Scientist: The target is a DUF2087 domain-containing protein from unclassified Chloroflexota, possibly just one domain of it: MARLAPTPEEAKTLRSYLVDGRLTTIPAHEKKRRIVLRFLLERVFTEDRDYPEKEVNQRLALFHPDVASLRRYLVDGGHADREGGTYRRRGFRPEAPPTGT

The starting nanobody, numbered sequentially along its chain, is: EVQLVESGGGLVQPGGSLRLSCAASGRTFSIGVMGWFRQAPGQEREFVALITRRLGRTDYSDSAKGRFTISRDNAKNTVYLQMNSLKPEDTGVYFCAALTVGDDYEIYWGQGTQVTVSS

The predicted pose of the binder on its target:
């Protein structure tokens, strides 16, 4: 699935939190944090498959040293599912699974 | 698209030194971070050190602090890892990594260079 282009406001947020491609801090404000986490999700989970935790850590380490917090935020924010030491991007396609029941 | 080529690995006695190099080619002007990871047999790949291009910030793992120094020659798009006071536990394959910046923020890996610390 193609990445969604950020709105101008979202792009401004990303620029303010990224220096040399690294996240300066994890945003405390939920709206800004969601923008940053979506950005990370799309660059770490580039394929629709399960990722071992060590692969996620390797990719996240280039963006921020606190990889454990980033993994926790990605799961708690509903961006990824974790099971048994593996991670999977939720909603790899733009539509969430239908709610038909 | 960035290609990374590591060199400088080898066999060295405990207490010795090695200097690793990683040369980047391709869209190198977009590189924001370069760094080193290592993987010992039977273990997960672990962070060692990184350096940023614009601000020159460095980060080191606990095991690297005080013994390893990362540096970057921006004109050559090359990073170096000076490894001093080497120990047998430093043995492993050392991988260069790069993070590009701008619109595509992508991660690239080299093929690795072997470092063996053994008497």
């Amino acid at each position: 699935m193609a990445r969604l282009a950020p709105t101008p406001e979202e792009a401004k947020t990303l620029r303010s939190y990224l220096v040399d491609g690294r996240l300066t801090t994890i945003p405390a404000h939920e709206k800004k944090r969601r923008i940053v986490l979506r950005f990370l999700l799309e660059r770490v989970f580039t394929e629709d498959r399960d990722y071992p935790e060590k692969e996620v850590n390797q990719r996240l380490a280039l963006f921020h040293p606190d990889v454990a917090s980033l993994r926790r935020y990605l799961v708690d924010g509903g961006h990824a599912d974790r099971e048994g030491g593996t991670y999977r991007r939720r909603g790899f396609r733009p539509e969430a699974p239908p709610t038909g029941t | 698209e960035v290609q990374l080529v590591e060199s400088g690995g080898g066999l060295v006695q405990p207490g010795g030194s090695l200097r690793l190099s990683c040369a980047a080619s391709g869209r190198t002007f977009s590189i924001g971070v370069m760094g080193w990871f290592r993987q010992a047999p039977g273990q997960e790949r672990e962070f060692v050190a990184l350096i940023t291009r614009r601000l020159g910030r460095t980060d080191y793992s606990d095991s690297a602090k005080g013994r390893f120094t990362i540096s970057r020659d921006n004109a050559k798009n090359t990073v170096y890892l000076q490894m001093n006071s080497l120990k047998p536990e430093d043995t492993g394959v050392y991988f260069c990594a790069a993070l590009t910046v701008g619109d595509d923020y992508e991660i690239y890996w080299g093929q690795g260079t072997q470092v063996t610390v053994s008497s």

All the structures and binding effects we discuss are computed predictions, not laboratory measurements.

The first mutant changes Gly32 to Lys in CDR1, where the glycine only grazes the target's Asp20. Does that improve or worsen binding?

Colleague: It is predicted to worsen it. The lysine lies against target Asp20 and Gly21, and binder Asp104 gains a salt bridge to target Arg43, but binder Leu55 loses its backbone hydrogen bond to Asp20. The long side chain may disturb how that target loop sits. Gly32 stays.

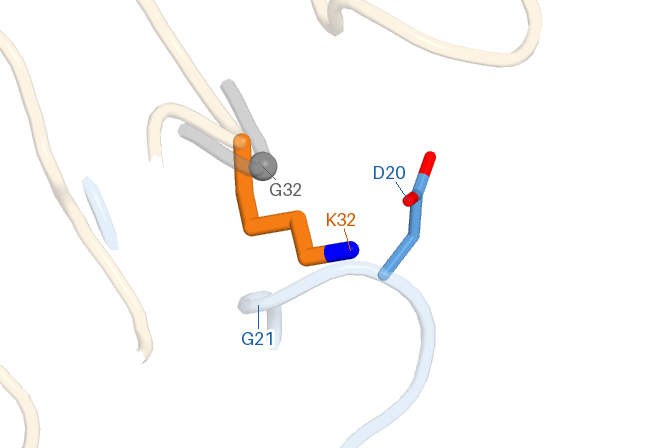
Gly32 to Lys beside target Asp20 and Gly21, with the old side chain gray, the new one orange and target residues blue. The close-ups each come from a single predicted structure, whose polar contacts are dashed; the discussion ignores those that don't recur across predictions.

Scientist: Leu99 in CDR3 rests on target Gly21, Leu62 and Phe63. True or false: Leu99 to Thr changes binding very little.

Colleague: True, by the prediction. Threonine keeps only the Leu62 contact, so the others may be dispensable here. With nothing gained, the parent sequence keeps leucine.

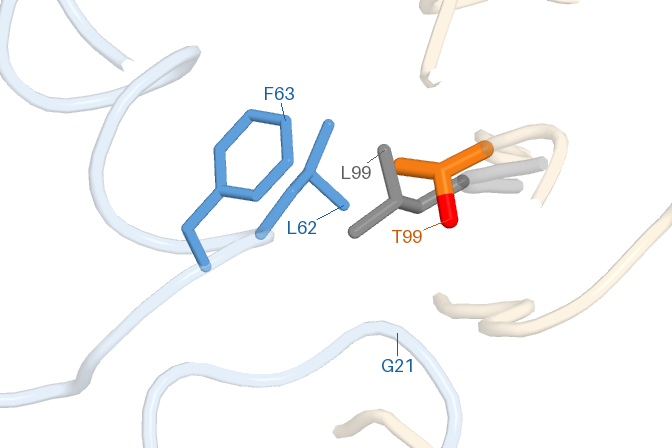
Leu99 to Thr near target Gly21, Leu62 and Phe63.

Scientist: Tyr105, also in CDR3, nestles among target Leu18, Gly21, Phe39, Arg43 and Phe63. Would Tyr105 to Phe damage the interface?

Colleague: Yes, predicted binding suffers. Without the hydroxyl, the ring no longer meets Leu18 or Phe63, which suggests that the extra reach helps fill this largely hydrophobic patch.

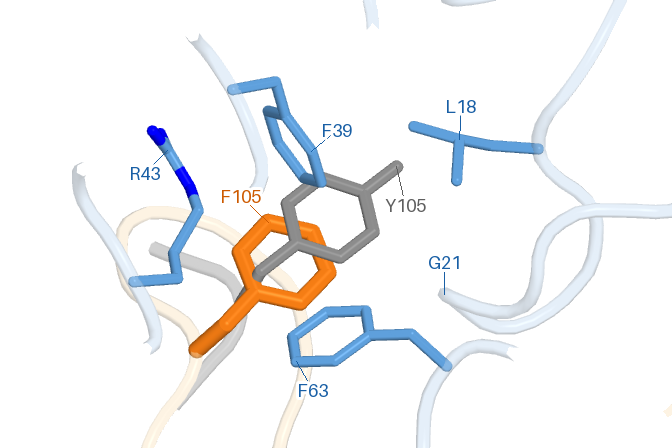
Tyr105 to Phe among target Leu18, Gly21, Phe39, Arg43 and Phe63.

Scientist: Starting again from tyrosine in that patch, is Tyr105 to Ile better or worse?

Colleague: Worse, as modelled. Isoleucine touches target Phe39, Arg43 and Phe63 but misses Leu18 and Gly21, and binder Leu55 loses its backbone hydrogen bond to Asp20. A compact, branched side chain probably cannot cover the same surface. Tyrosine stays.

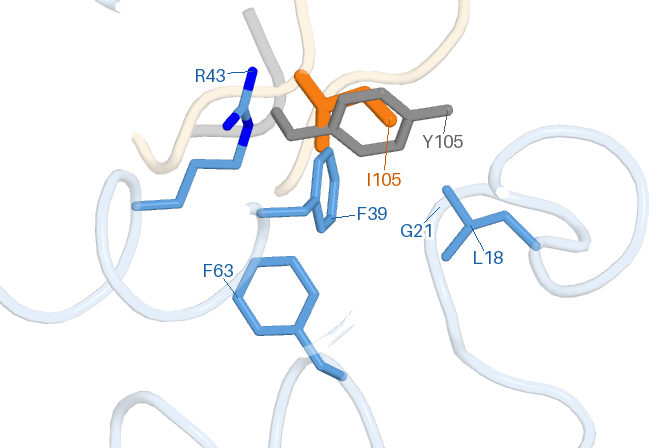
Tyr105 to Ile among target Leu18, Gly21, Phe39, Arg43 and Phe63.

Scientist: This mutant combines Arg53 to Tyr in CDR2 with Ala98 to Val and Asp104 to Glu in CDR3. The old residues just brush target Asp20, Leu62 and Arg3, respectively. True or false: binding hardly changes.

Colleague: False; predicted binding improves, and all three enter the parent sequence. Tyr53 still only skims Asp20, while Val98 and Glu104 make no lasting target contact. Elsewhere, binder Glu44 meets target Pro52, Tyr105 gains a backbone hydrogen bond to target Arg43, and Ile107 leaves target Arg59. The benefit may be indirect, through loop shape, and no single mutation can be credited.

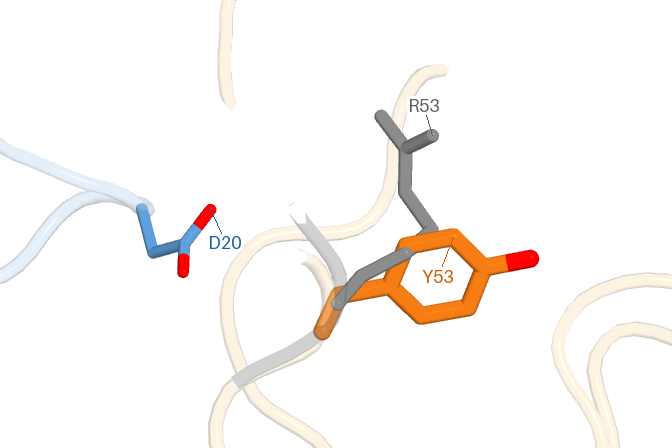
Arg53 to Tyr beside target Asp20.

Scientist: Ile107 in CDR3 now leans on target Leu62 and Phe63. Does Ile107 to Val harm binding?

Colleague: Yes, binding is expected to weaken, so isoleucine stays. Valine touches the same residues, so the contacts alone don't explain it. Being a carbon smaller, it may fit less snugly.

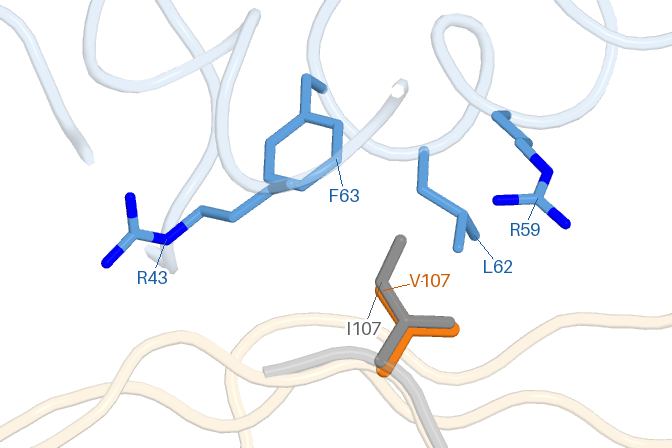
Ile107 to Val near target Arg43, Arg59, Leu62 and Phe63.

Scientist: In this parent sequence, Tyr105 contacts target Leu18, Gly21, Phe39 and Arg43, with that backbone hydrogen bond. Which way does Tyr105 to Arg move binding?

Colleague: Sharply downward in the prediction, so it is discarded. No reliable bound arrangement emerges, leaving no new contacts to describe. A positive charge plausibly suits neither the hydrophobic residues nor the neighbouring Arg43.

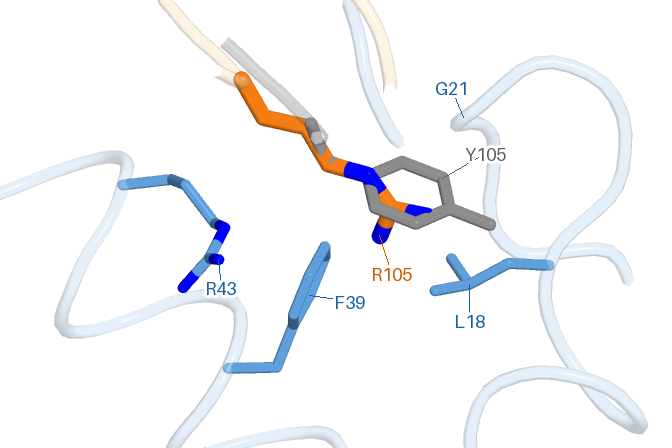
Position 105, mutated from Tyr to Arg, with target Leu18, Gly21, Phe39 and Arg43.

Scientist: Val101 in CDR3 sits against target Asp20. True or false: Val101 to Ala makes little difference.

Colleague: False; computed binding deteriorates greatly, and valine stays. Alanine has no stable contact with the target. Valine's branches may both brace Asp20 and support the shape of CDR3.

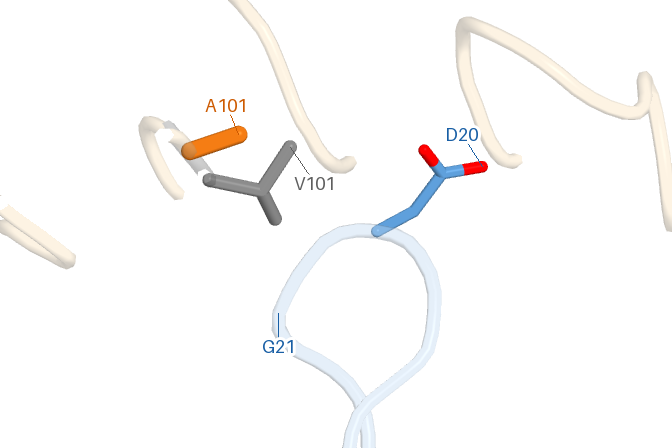
Val101 to Ala near target Asp20 and Gly21.

Scientist: Thr52 in CDR2 also presses on target Asp20. Would Thr52 to Gly damage the interface?

Colleague: Yes, severely, according to the prediction. Glycine scarcely reaches Asp20, and binder Glu44 loses target Pro52. Binder Glu104 gains a salt bridge to target Arg3 and Ile107 regains Arg59, but that doesn't compensate. Removing the side chain probably leaves a gap and loosens CDR2, so threonine remains.

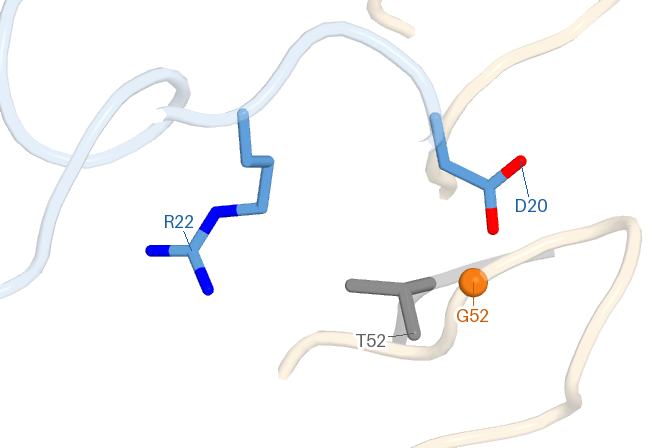
Thr52 to Gly near target Asp20 and Arg22.

Scientist: Asp59 in CDR2 forms a salt bridge with target Arg22. Can you tell me whether Asp59 to Glu improves or worsens binding?

Colleague: It improves predicted binding and joins the parent sequence. Glutamate keeps the salt bridge and also touches target Pro65. Binder Ala97 and Ile107 pick up target Leu62 and Arg59, respectively, while Glu44 lets go of Pro52. The longer side chain may let the charges pair while the surfaces settle together more comfortably.

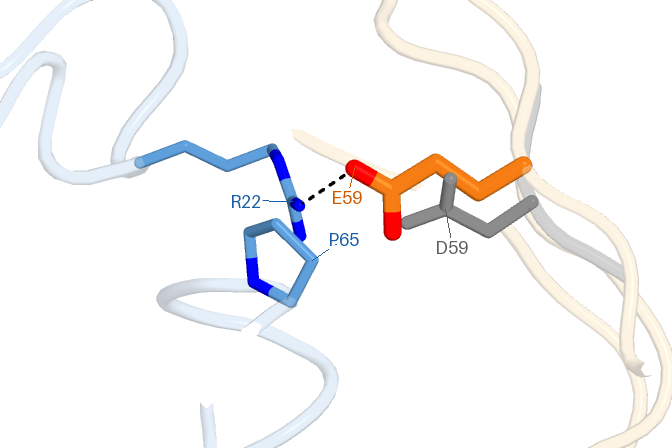
Asp59 to Glu with target Arg22 and Pro65.

Scientist: Ile107 now touches target Arg59, Leu62 and Phe63. True or false: Ile107 to Leu leaves binding about the same.

Colleague: False; modelled binding declines, and isoleucine is retained. Leucine has the same neighbours, and binder Arg54 even gains a salt bridge to target Asp20, so the contacts offer no explanation. Taken with the valine mutant, it suggests that both size and branching matter here.

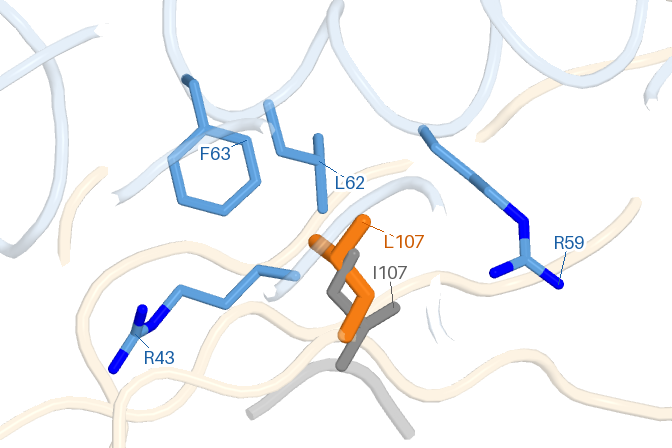
Ile107 to Leu near target Arg43, Arg59, Leu62 and Phe63.

Scientist: Tyr105 still lies against target Leu18, Gly21, Phe39 and Arg43, with its backbone hydrogen bond to Arg43. Does Tyr105 to Trp harm binding?

Colleague: No, it is predicted to help, and it is carried forward. Tryptophan keeps those neighbours, adds Phe63, and makes its backbone hydrogen bond to target Arg3 instead. The larger ring system probably fills the patch more completely.

The rest of the binder adjusts too. Val33 meets target Gly21, Thr52 hydrogen-bonds to Asp20, and Arg45 makes a backbone hydrogen bond to Gln58. Meanwhile Leu55, Leu99 and Val101 lose their packing against target Val19, Gly21 and Asp20, respectively.

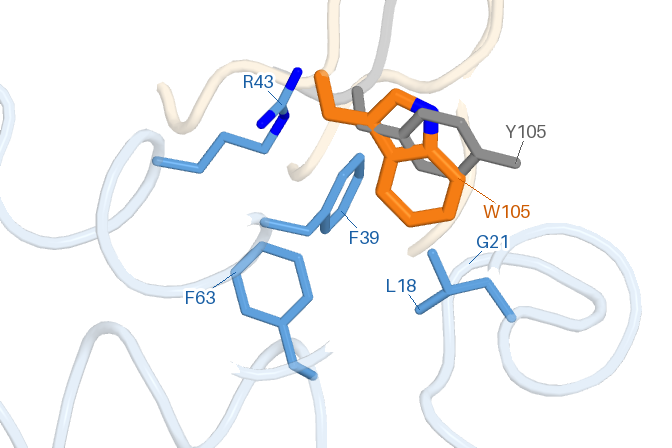
Tyr105 to Trp among target Leu18, Gly21, Phe39, Arg43 and Phe63.

Scientist: That leaves Leu99 on target Leu62 and Phe63. Is Leu99 to Phe better or worse?

Colleague: Far worse in the prediction, with no trustworthy model of the complex, so leucine stays. Since the smaller threonine is tolerated in an earlier parent sequence, I suspect there is no room for a rigid ring.

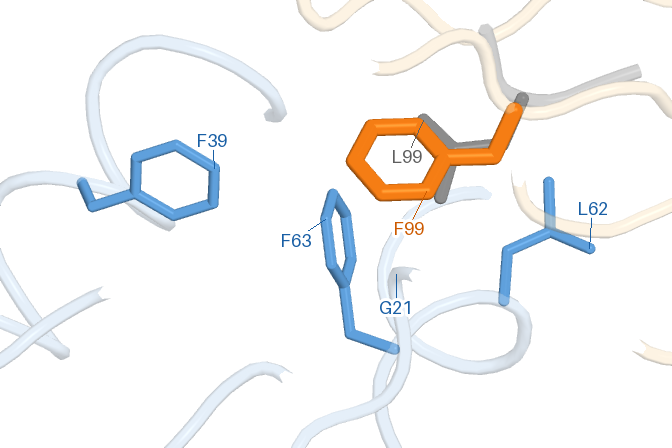
Position 99, mutated from Leu to Phe, with target Gly21, Phe39, Leu62 and Phe63.

Scientist: Leu50 in CDR2 lies against target Arg22. True or false: Leu50 to Asn has little effect.

Colleague: False; predicted binding drops steeply, and the mutation is left out. Asparagine hydrogen-bonds to Arg22 and to the backbone of target Ala61, while binder Trp105 loses its bond to Arg3. The new bonds may not repay the cost of stripping water from an amide and giving up leucine's nonpolar packing.

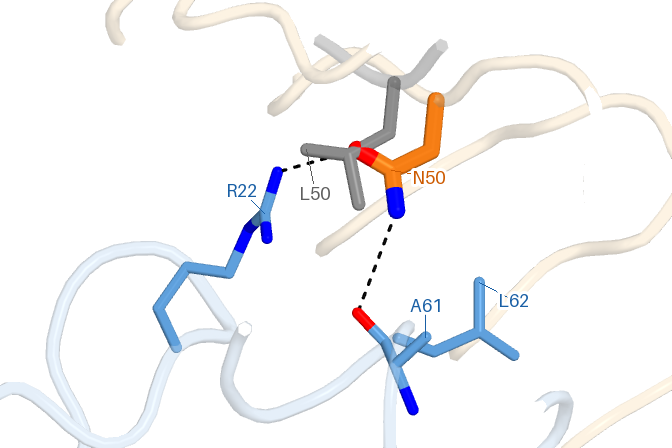
Leu50 to Asn near target Arg22, Ala61 and Leu62.

Scientist: Ala97, at the base of CDR3, touches target Leu62. Would Ala97 to Ser damage the interface?

Colleague: No, binding is expected to hold. Serine keeps the Leu62 contact, presumably because it is nearly as small. It brings no clear advantage, so alanine stays.

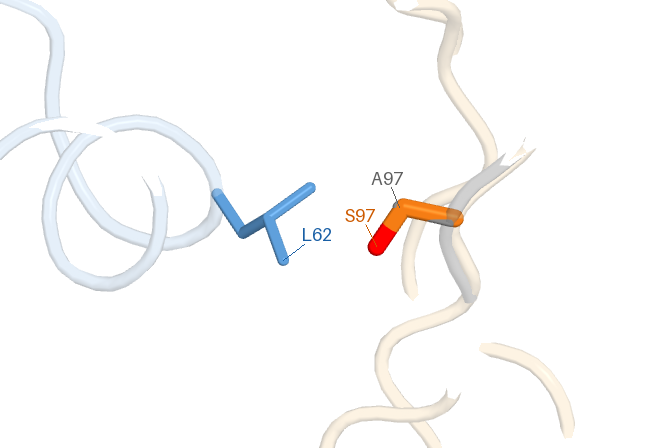
Ala97 to Ser beside target Leu62.

Scientist: Ile107 currently rests on target Arg59 and Leu62. Does Ile107 to Tyr improve or worsen binding?

Colleague: It worsens computed binding greatly and is not kept. Tyrosine adds target Arg43 and Phe63 and hydrogen-bonds to the backbone of Arg59. However, binder Glu59 loses target Pro65, Ala97 loses Leu62, and Glu104 loses a salt bridge to Arg3. The bulky ring may wedge the surfaces out of alignment.

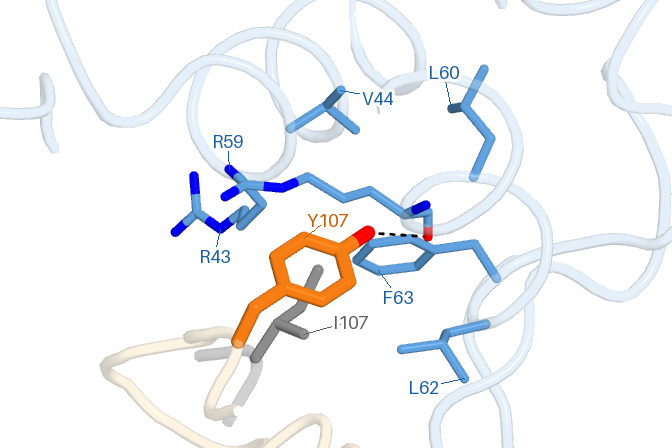
Ile107 to Tyr near target Arg43, Arg59, Leu62 and Phe63.

Scientist: Which design comes out best overall?

Colleague: The one carrying Arg53 to Tyr, Asp59 to Glu, Ala98 to Val, Asp104 to Glu and Tyr105 to Trp. It has a confidently modelled interface and is predicted to bind far better than the starting nanobody: EVQLVESGGGLVQPGGSLRLSCAASGRTFSIGVMGWFRQAPGQEREFVALITYRLGRTEYSDSAKGRFTISRDNAKNTVYLQMNSLKPEDTGVYFCAVLTVGDEWEIYWGQGTQVTVSS

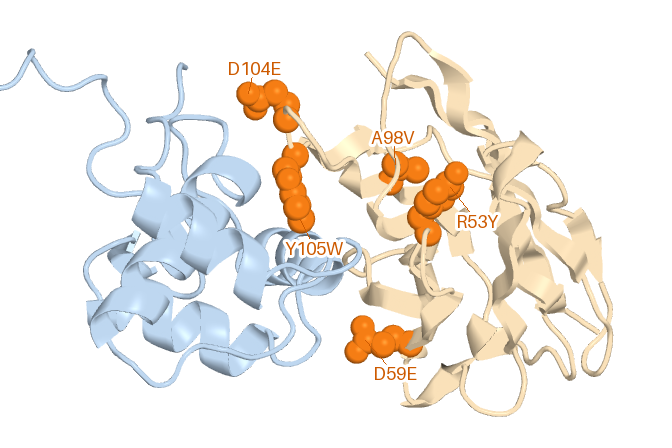
The final complex, with the target pale blue, the binder pale orange and the side chains that differ from the start as orange spheres.

Scientist: So what does this target want from a binder?

Colleague: The predictions favor a large aromatic residue at binder position 105, best of those tried being tryptophan, against target Leu18, Gly21, Phe39, Arg43 and Phe63. Around target Leu62, they favor isoleucine at 107, leucine or threonine at 99, and a small residue at 97.

For the target loop bearing Asp20 and Arg22, they favor Thr52, nonpolar Leu50 and a glutamate salt bridge from position 59, with backbone hydrogen bonds from Arg54 and Leu55. Val101 seems worth keeping, although its direct contact is gone in the final model. In that model, binder Glu104 and Glu106 pair with target Arg3, and framework residues Phe37, Arg45 and Trp109 meet target Gln58.

The predictions argue against lysine at 32, a smaller or positively charged residue at 105, rings at 99 or 107, and trimming 52 or 101. Even close relatives of isoleucine fare worse at 107, and extra hydrogen bonds don't appear to rescue a side chain that fits poorly.